The target is a membrane protein from Clostridium, possibly a single domain of it.

Target sequence: MNQDEFLKILEKGLQGFSTDEKREILYDYEEHFCLGKENGKTTNEIIEELGNPLDIAKHYKSNRIAAINENPKNNYRENANSQNLNNNYIMI

Starting nanobody, numbered sequentially along the chain: QVQLQESGGGTVQPGGSLKLSCSAAPEITNSIGMMGWFRQAPGQEREFVAGILWDRGSTYYADSVKGRFTISRDNAMNAVYLQMNSVKAEDTAVYYCAASGPLDYSIRPEKYDYWGQGTQVTVSS

The predicted pose of the binder on its target:
């Protein structure tokens, strides 16, 4: 699997996210690949560190559901909000 | 409630060394994607310095600090350390420990969920 395939699989796994939300998530991973290569890592090494892109997508979906349950107002963004004590990127 | 606690800042001469520490509260350690350090000099935006993938232990450095700074992790202490060697006047800043959520590996400060209060590092000539 190469970087483009990784990102395409990730994007497909983010069904239900807005175009803007998908683009922000994909940019974060594009930046991570760029930084990894600048740090002397191969694309394969970076992909091994990141794991399966479908698991990443499942995580974003689960975090979004948890964020809605913890903060019902306007909760479609990634969890950069530190307003609750539960980590809305994990479910206990 | 403090979820990240920094220590180790202070004054150091050019060419000297300083070690920063940051401990994570236990309730967030299962939820960290990337943990590391940002810095902010007066009148500038926060910039990425170094980070470590929490589960994998892989390290990442900004070009401005490669070869001079080393990030490390202590799993038993839920802590990361930044060893600053060969420091320069340009390294003067407030250093912030930060952690992102699971599978979130951005180096943009706005993507980090947890922040420490900051510790001043001053490189005096």
């Amino acid at each position: 699997m190469n970087q483009d395939e990784f990102l395409k699989i990730l994007e497909k796994g983010l069904q239900g996210f807005s175009t803007d939300e998908k683009r922000e998530i994909l940019y974060d991973y594009e930046e991570h690949f760029c930084l990894g290569k600048e740090n002397g890592k191969t694309t394969n090494e970076i992909i091994e560190e990141l794991g399966n892109p479908l698991d990443i997508a499942k995580h974003y979906k689960s975090n979004r559901i948890a964020a809605i349950n913890e903060n019902p107002k306007n909760n479609y963004r990634e969890n950069a909000n530190s307003q609750n004590l539960n980590n809305n990127y994990i479910m206990i | 409630q403090v979820q990240l606690q920094e220590s180790g800042g202070g004054t150091v001469q050019p060419g000297g060394s300083l070690k920063l520490s940051c401990s994570a509260a236990p309730e967030i350690t299962n939820s960290i994607g990337m943990m590391g350090w940002f810095r902010q000099a007066p009148g500038q935006e926060r910039e990425f310095v170094a980070g470590i993938l929490w589960d994998r232990g892989s390290t990442y450095y900004a070009d401005s600090v490669k070869g001079r700074f080393t990030i490390s992790r202590d799993n038993a202490m839920n802590a990361v350390y930044l060893q600053m060697n060969s420091v320069k006047a340009e390294d003067t800043a407030v250093y912030y420990c930060a952690a992102s959520g699971p599978l979130d590996y951005s180096i943009r400060p706005e993507k980090y969920d947890y922040w420490g209060q900051g510790t001043q590092v001053t490189v005096s000539s």

All structures and binding outcomes here are predicted, and none is measured.

## Round 1

The binder takes asparagine in place of Gly101 and phenylalanine in place of Asp113, both in CDR3. The glycine grazes target Tyr89, and the aspartate rests against it. The modelled interaction is about as strong as before, so neither edit is kept. The binder shifts and Phe113 meets target Tyr76 while Asn101 finds no steady partner, apparently an even trade.

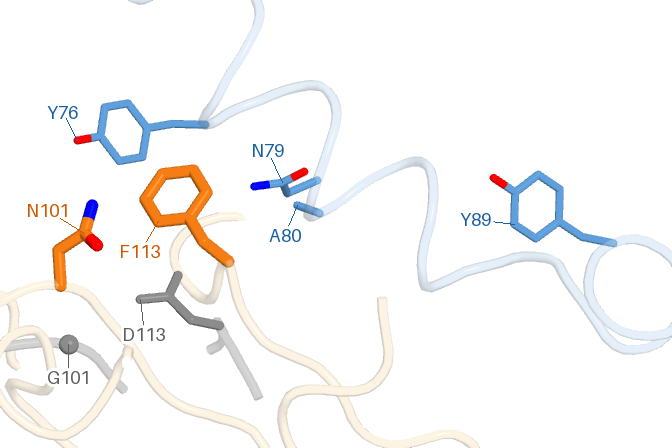
Asn101 and Phe113 with target Tyr76 and Tyr89, showing old side chains in gray, new ones in orange and target residues in blue. Each close-up shows one of several predicted models, with close polar atoms joined by dashes; the text goes by what most predictions agree on, which may be fewer bonds.

## Round 2

Histidine goes in place of the binder's Tyr60, in CDR2, and threonine in place of Pro102, in CDR3. The tyrosine hydrogen-bonds to target His32 and Glu49 and touches Leu35, Gly36 and Lys41; the proline contacts target His59. By the model, this variant is less likely to bind. It has no reliable placement, perhaps because histidine cannot span the tyrosine's partners, though either edit could be responsible.

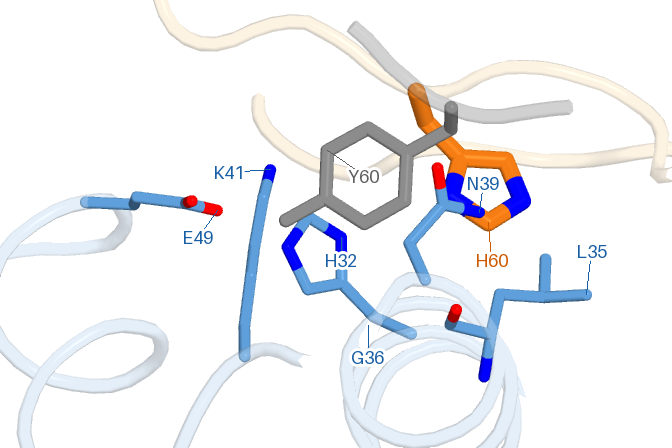
Histidine in place of binder Tyr60, with target His32, Leu35 and Glu49.

## Round 3

The edits are arginine in place of Leu53, a CDR2 residue touching target Glu49, and threonine in place of Tyr105, which lies in CDR3 against target Tyr29, His32 and Leu50. The modelled interaction gets weaker. The binder's position becomes uncertain, so lost nonpolar packing is only a possible explanation.

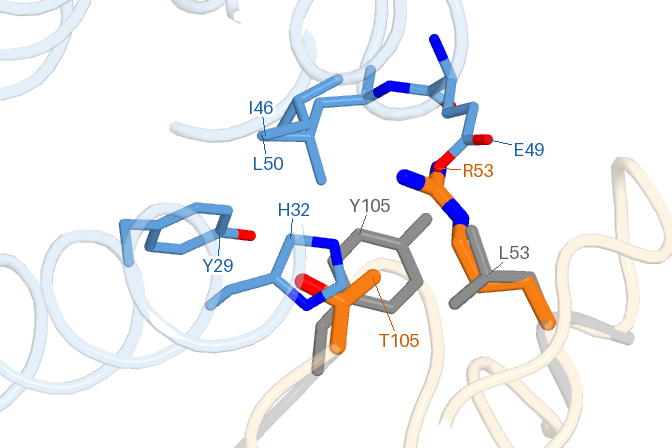
Arg53 and Thr105 laid onto the earlier pose, with target Tyr29, His32 and Glu49.

## Round 4

CDR3 receives isoleucine in place of Gly101, which skims target Tyr89, and serine in place of Tyr114, which has no lasting contact. Predicted binding hardly changes, and the starting design stays. Ile101 reaches target His59 while framework Lys66 stops packing against target Asn39, changes that may cancel.

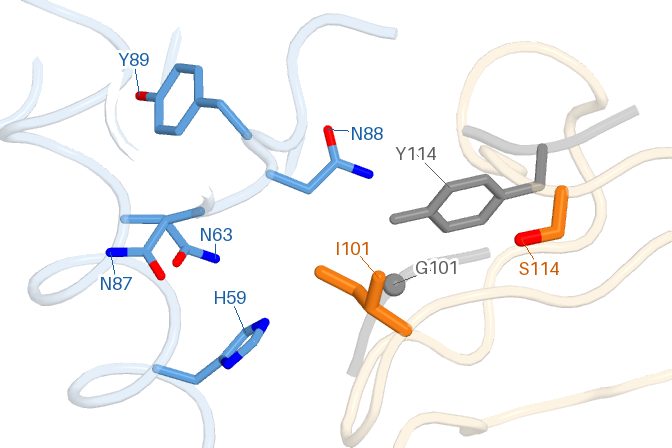
Ile101 and Ser114, with target His59, Asn63 and Tyr89.

## Round 5

This round puts leucine in place of Pro102, whose backbone hydrogen-bonds to target His59, and histidine in place of Asp113, next to target Tyr89. The model finds the variant about as likely to bind, and it is not retained. Neither new residue holds a contact in the shifted pose, suggesting that the old contacts are dispensable at this stage.

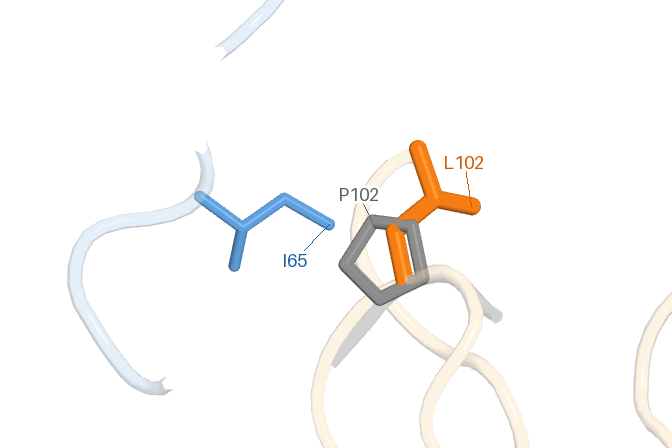
Leucine in place of Pro102, with target Ile65 and the old binder laid onto the new pose.

## Round 6

CDR3 takes lysine in place of Leu103 and arginine in place of Asp104. The leucine touches target Ile56 and His59 and bonds through its backbone to target Tyr29; the aspartate sits near target Asp28.

The modelled interaction gets stronger, and both edits are carried forward. The pose shifts, with Lys103 keeping the leucine's contacts and Arg104 lying against target Tyr60. Removing a repulsion and adding positive charge plausibly suits this acidic surface, although the two contributions cannot be separated.

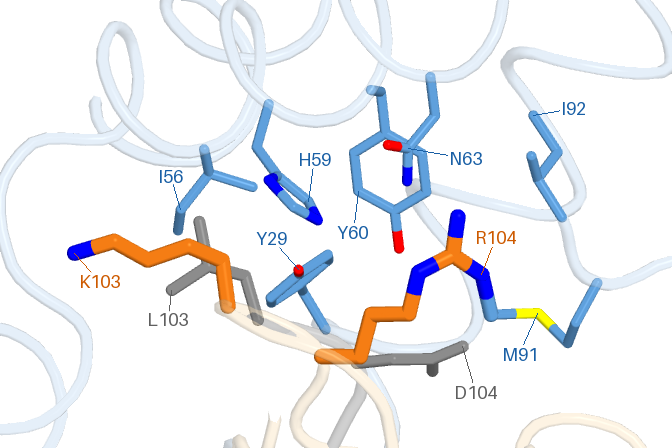
Lys103 and Arg104, with target Tyr29, Ile56, His59 and Tyr60.

## Round 7

Next come aspartate in place of Gly101, now without a steady partner, and leucine in place of Tyr105, which touches target His32 and Leu50. By the model, the variant is far more likely to bind, and it becomes the best design so far.

Asp101 hydrogen-bonds to target His59 and Asn63. Leu105 sits against target His32 and Leu35, its backbone bonding to the histidine. Neighbours also adjust: Pro102 meets target Tyr60, and Lys103 leaves target Tyr29 and His59 to bond to the backbone of target Leu50. A new polar anchor and a smaller nonpolar side chain may together seat the loop better.

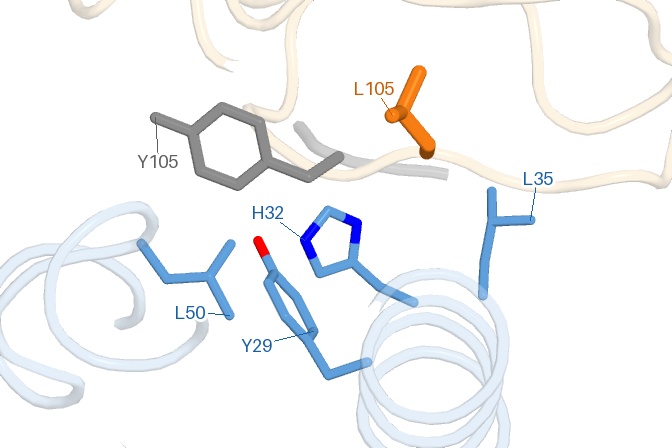
Leucine in place of Tyr105, with target His32, Leu35 and Leu50.

## Round 8

Lysine goes in place of Arg56, which touches target Glu49 from CDR2, and glycine in place of Arg104, which now forms a salt bridge with target Asp28 and lies along Tyr29 and His32. The modelled interaction gets much weaker. Lys56 preserves the Glu49 contact, but Gly104 offers only a backbone bond to target Tyr29, and the pose moves. Losing Arg104's charge and packing is the likelier cause.

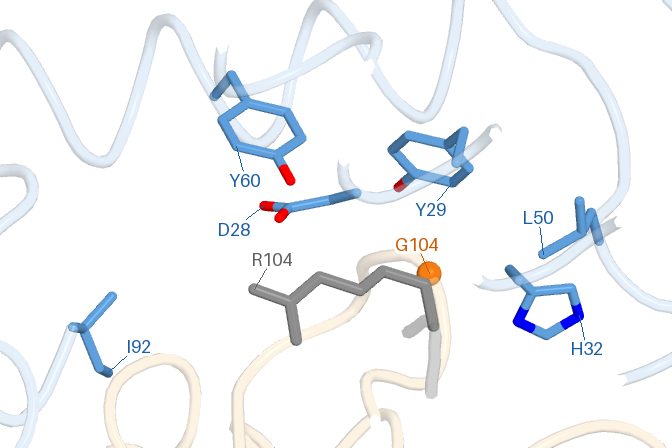
Glycine in place of Arg104, with target Asp28, Tyr29 and His32.

## Round 9

CDR3 receives isoleucine in place of both Lys103, bonded to the backbone of target Leu50, and Arg108, which pairs with target Asp28 and Glu31 and touches Tyr27. Binding becomes far less likely, by the model. In an altered pose, Ile103 lies against target Ile56, His59 and Tyr60, while Ile108 only brushes the target. The new nonpolar contacts apparently cannot replace the lost polar ones.

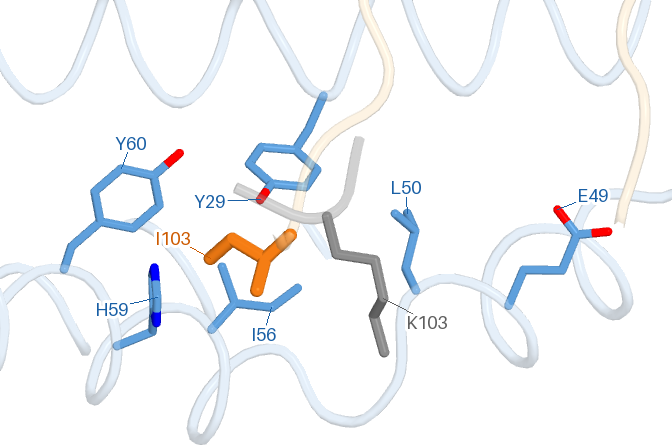
Isoleucine in place of Lys103, with target Leu50, Ile56 and His59.

## Round 10

The edits are phenylalanine in place of Leu105, which touches target His32 and Leu35, and valine in place of Arg108, the partner of target Asp28 and Glu31. The modelled interaction weakens. Val108 makes no steady contact, and both Phe105 and framework Phe48 lose target Leu35, though binder Ile107 picks it up. Missing salt bridges and disturbed packing may both contribute.

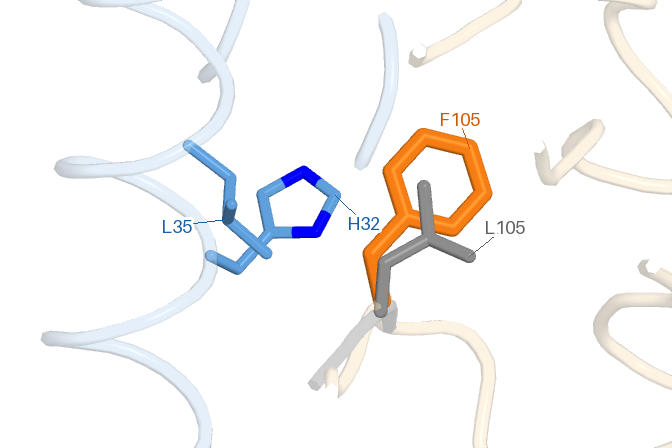
Phenylalanine in place of Leu105, with target His32 and Leu35.

## Round 11

Here leucine stands in place of binder Tyr60, which hydrogen-bonds to target His32 and Glu49, and glycine in place of Arg108, which pairs with target Asp28 and Glu31. This variant is much less likely to bind, by the model. Leu60 touches target Leu35 and Asn39 but has no hydroxyl to bond with, and Gly108 holds no contact. Losing polar links in two loops at once probably explains the large decline.

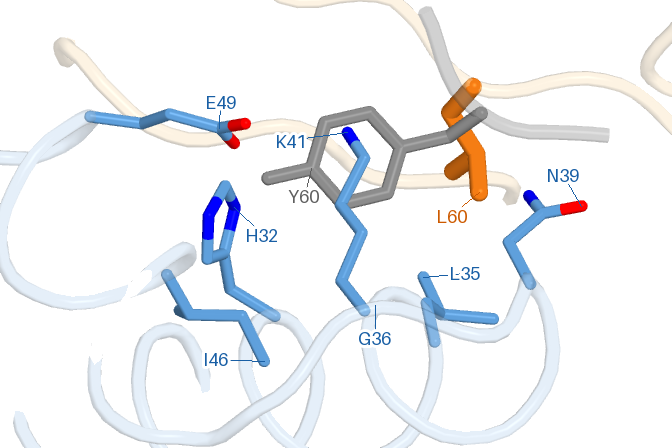
Leucine in place of binder Tyr60, with target His32, Leu35, Asn39 and Glu49.

## Round 12

The binder takes glutamate in place of Asp101, bonded to target His59 and Asn63, and phenylalanine in place of Leu105, beside target His32 and Leu35. The result is a weaker modelled interaction. Glu101 merely grazes Asn63, and although Phe105 retains the leucine's contacts, binder Phe48 loses target Leu35. The longer acid may fit the hydrogen-bonding geometry poorly, and the ring may crowd its surroundings.

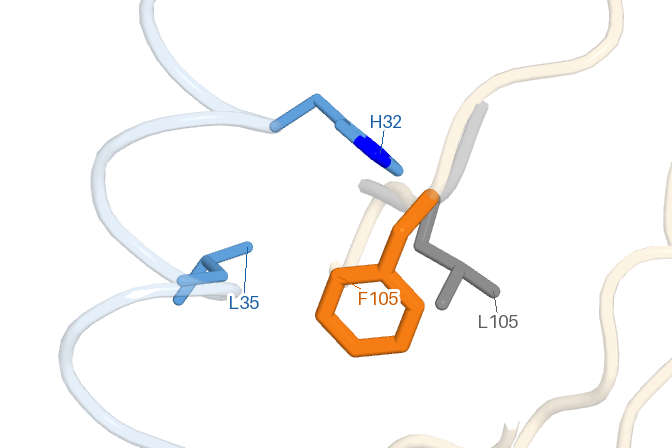
Phe105 in place of leucine, beside target His32 and Leu35.

## Round 13

Glutamate goes in place of Leu105, which rests on target His32 and Leu35, and alanine in place of Asp113, now without a regular partner. The model makes binding far less likely. Glu105 touches target His32 and Leu50, and binder Asp101 loses its hydrogen bonds. A carboxylate in this partly nonpolar site on an acidic target probably unsettles the loop.

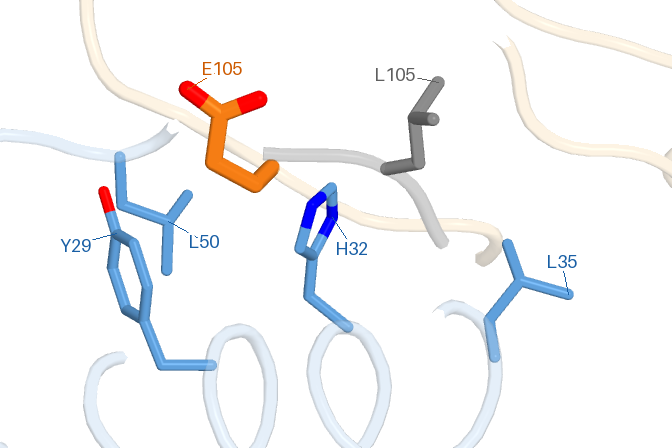
Glutamate in place of Leu105, with target His32, Leu35 and Leu50.

## Round 14

This round puts valine in place of Pro102, against target Tyr60, and lysine in place of Arg104, against target Asp28, Tyr29 and His32. The modelled interaction gets weaker. Both replacements keep those contacts, salt bridge included. Binder Asp101 loses its bond to target His59, but other bonds form, so the contacts do not clearly explain the result.

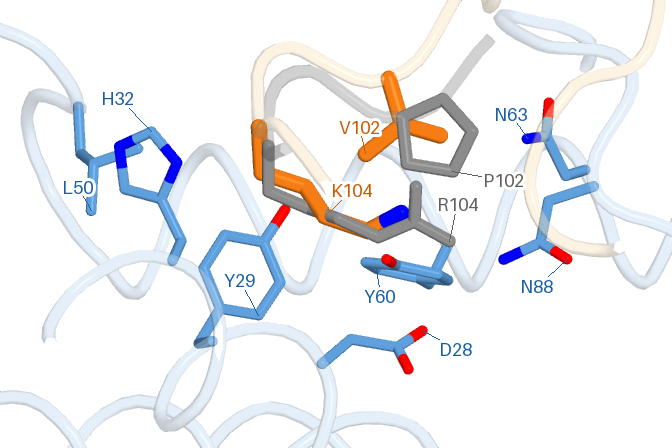
Val102 and Lys104, with target Asp28, Tyr29, His32 and Tyr60.

## Round 15

Phenylalanine goes in place of both Arg104, paired with target Asp28, and Leu105, lying on target His32 and Leu35. By the model, the variant is far less likely to bind. Phe104 packs where arginine did but cannot form its salt bridge, and Phe105 keeps only its backbone bond to His32. The binder shifts and sheds CDR2 and framework contacts, suggesting a cost from bulk as well as lost charge.

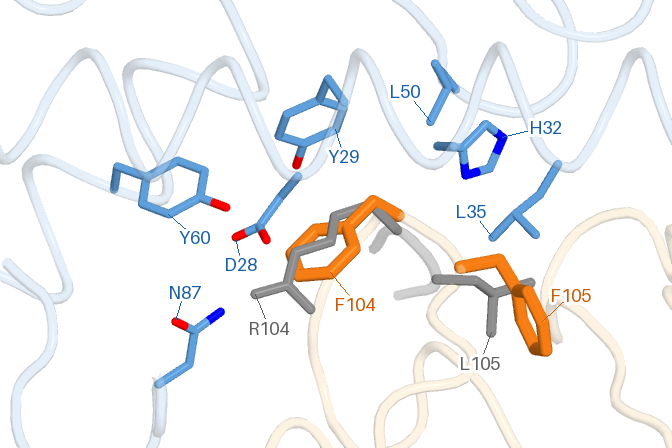
Phe104 and Phe105, with target Asp28, Tyr29, His32 and Leu35.

## Round 16

CDR3 takes threonine in place of Ser106, which hydrogen-bonds to target Glu31, and tyrosine in place of Ile107, which only skims that residue. The modelled interaction strengthens, and both edits enter the best design so far.

Thr106 keeps the hydrogen bond and adds packing. Tyr107 lies across target Glu31, Cys34 and Leu35, bonding to Glu31 through its backbone and also to target Glu38. A ring with a polar tip seems well matched to this stretch of helix, where acids flank nonpolar surface.

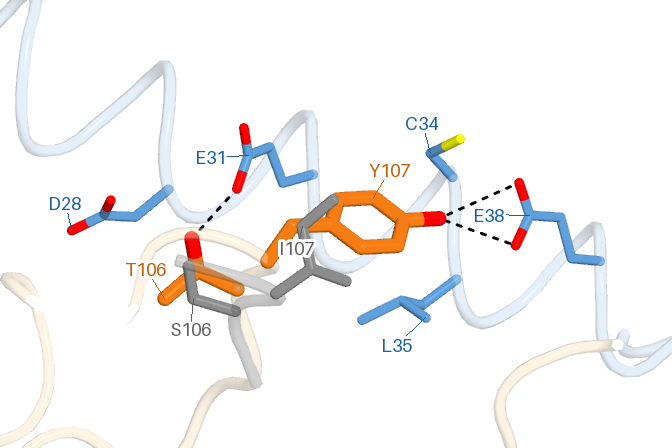
Thr106 and Tyr107, with target Glu31, Cys34, Leu35 and Glu38.

## Round 17

The edits are threonine in place of Ser58, which bonds from CDR2 to target Glu49, and tyrosine in place of Lys103, which bonds to the target backbone at Glu49 and Leu50. Predicted binding becomes much less likely. No dependable pose emerges; tyrosine may be unable to mimic lysine's flexible reach to the backbone, but the threonine could also interfere.

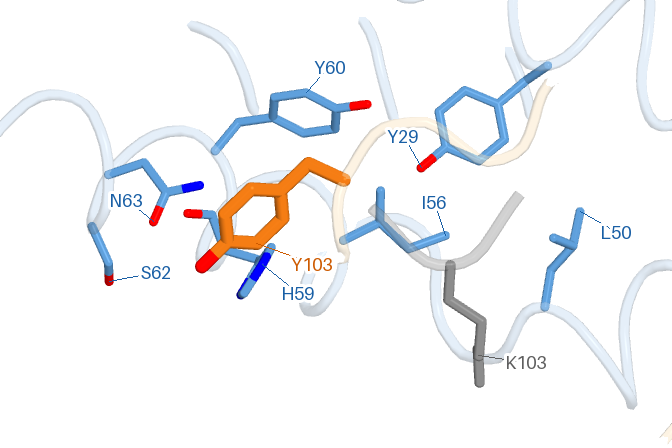
Tyrosine in place of Lys103, laid onto the earlier pose, with target Tyr29, Leu50 and His59.

## Round 18

CDR3 receives arginine in place of Pro102, touching target Tyr60, and methionine in place of Lys111, salt-bridged to target Glu24 and Asp28. The modelled interaction holds about level, and the edits are not kept. Arg102 gains a bond to target His59 as Asp101 loses its own, while Met111 only touches Asp28. The arginine's added charge and packing may offset the lost salt bridges.

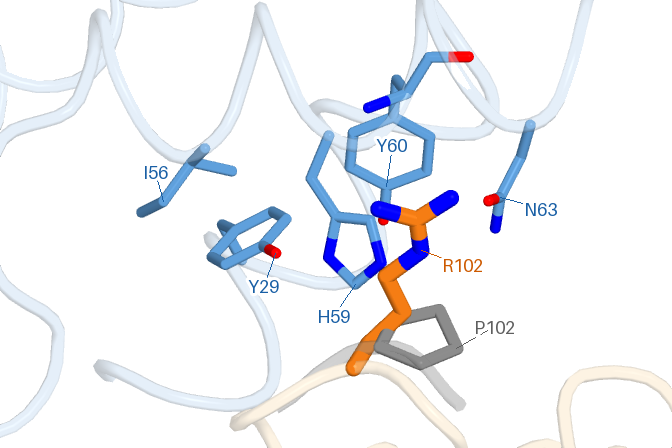
Arginine in place of Pro102, with target His59 and Tyr60.

## Round 19

Asparagine goes in place of Arg104, the partner of target Asp28, and aspartate in place of Tyr107, which spans target Glu31 to Glu38. The modelled interaction gets far weaker. Asn104 scarcely reaches the target, and Asp107, though touching Leu35, brings negative charge close to Glu31. Reduced packing and unfavorable charge probably act together.

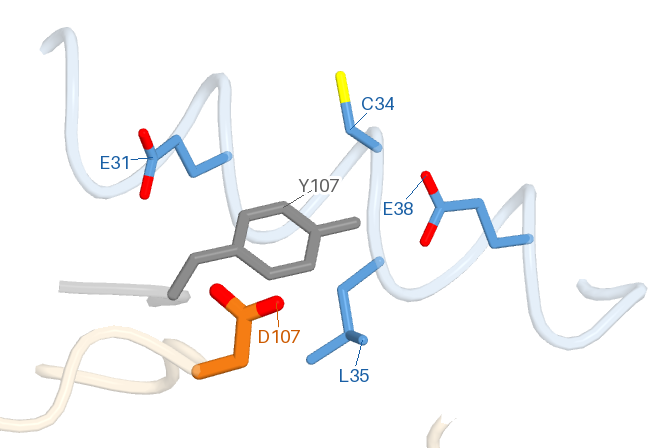
Aspartate in place of Tyr107, with target Glu31, Cys34, Leu35 and Glu38.

## The resulting design

The best design overall comes from round 16 and carries Asp101, Lys103, Arg104, Leu105, Thr106 and Tyr107, all in CDR3. By the model, it is far more likely to bind than the starting nanobody, and its interface is confidently predicted.

Final sequence: QVQLQESGGGTVQPGGSLKLSCSAAPEITNSIGMMGWFRQAPGQEREFVAGILWDRGSTYYADSVKGRFTISRDNAMNAVYLQMNSVKAEDTAVYYCAASDPKRLTYRPEKYDYWGQGTQVTVSS

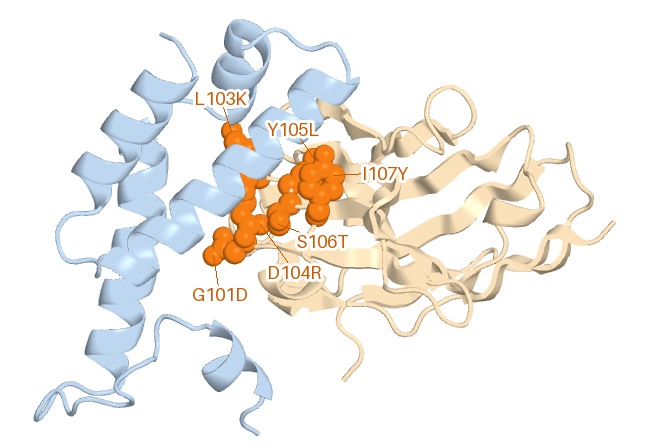
The final complex, with the target pale blue, the binder pale orange and side chains that differ from the start as orange spheres.

## What the predictions favor

Because the edits come in pairs, preferences at single positions are inferences. The predictions favor a positively charged CDR3 facing the target's acidic helix. Arg104 pairs with target Asp28, and in the final design Arg108 and Lys111 both reach target Glu24 and Asp28, although Lys111 appears replaceable when arginine occupies position 102. The loop also does best with a short acid at 101 for target His59 and Asn63, lysine at 103 for the target backbone, and leucine at 105 against target His32. Threonine at 106 and tyrosine at 107 extend its contact along the helix.

Outside CDR3, the favored design keeps binder Tyr60 bonded to target His32 and Glu49, supported by Leu53 and Ser58, with framework Phe48 against target Leu35. Binder positions 113 and 114 appear tolerant. The predictions discourage uncharged replacements for Lys103, Arg104 or Arg108, acids at 104, 105 or 107, an aromatic ring at 105, and smaller residues in place of binder Tyr60. Even glutamate at 101 and lysine at 104 occur in variants with weaker modelled binding, suggesting that side-chain length and shape matter alongside charge.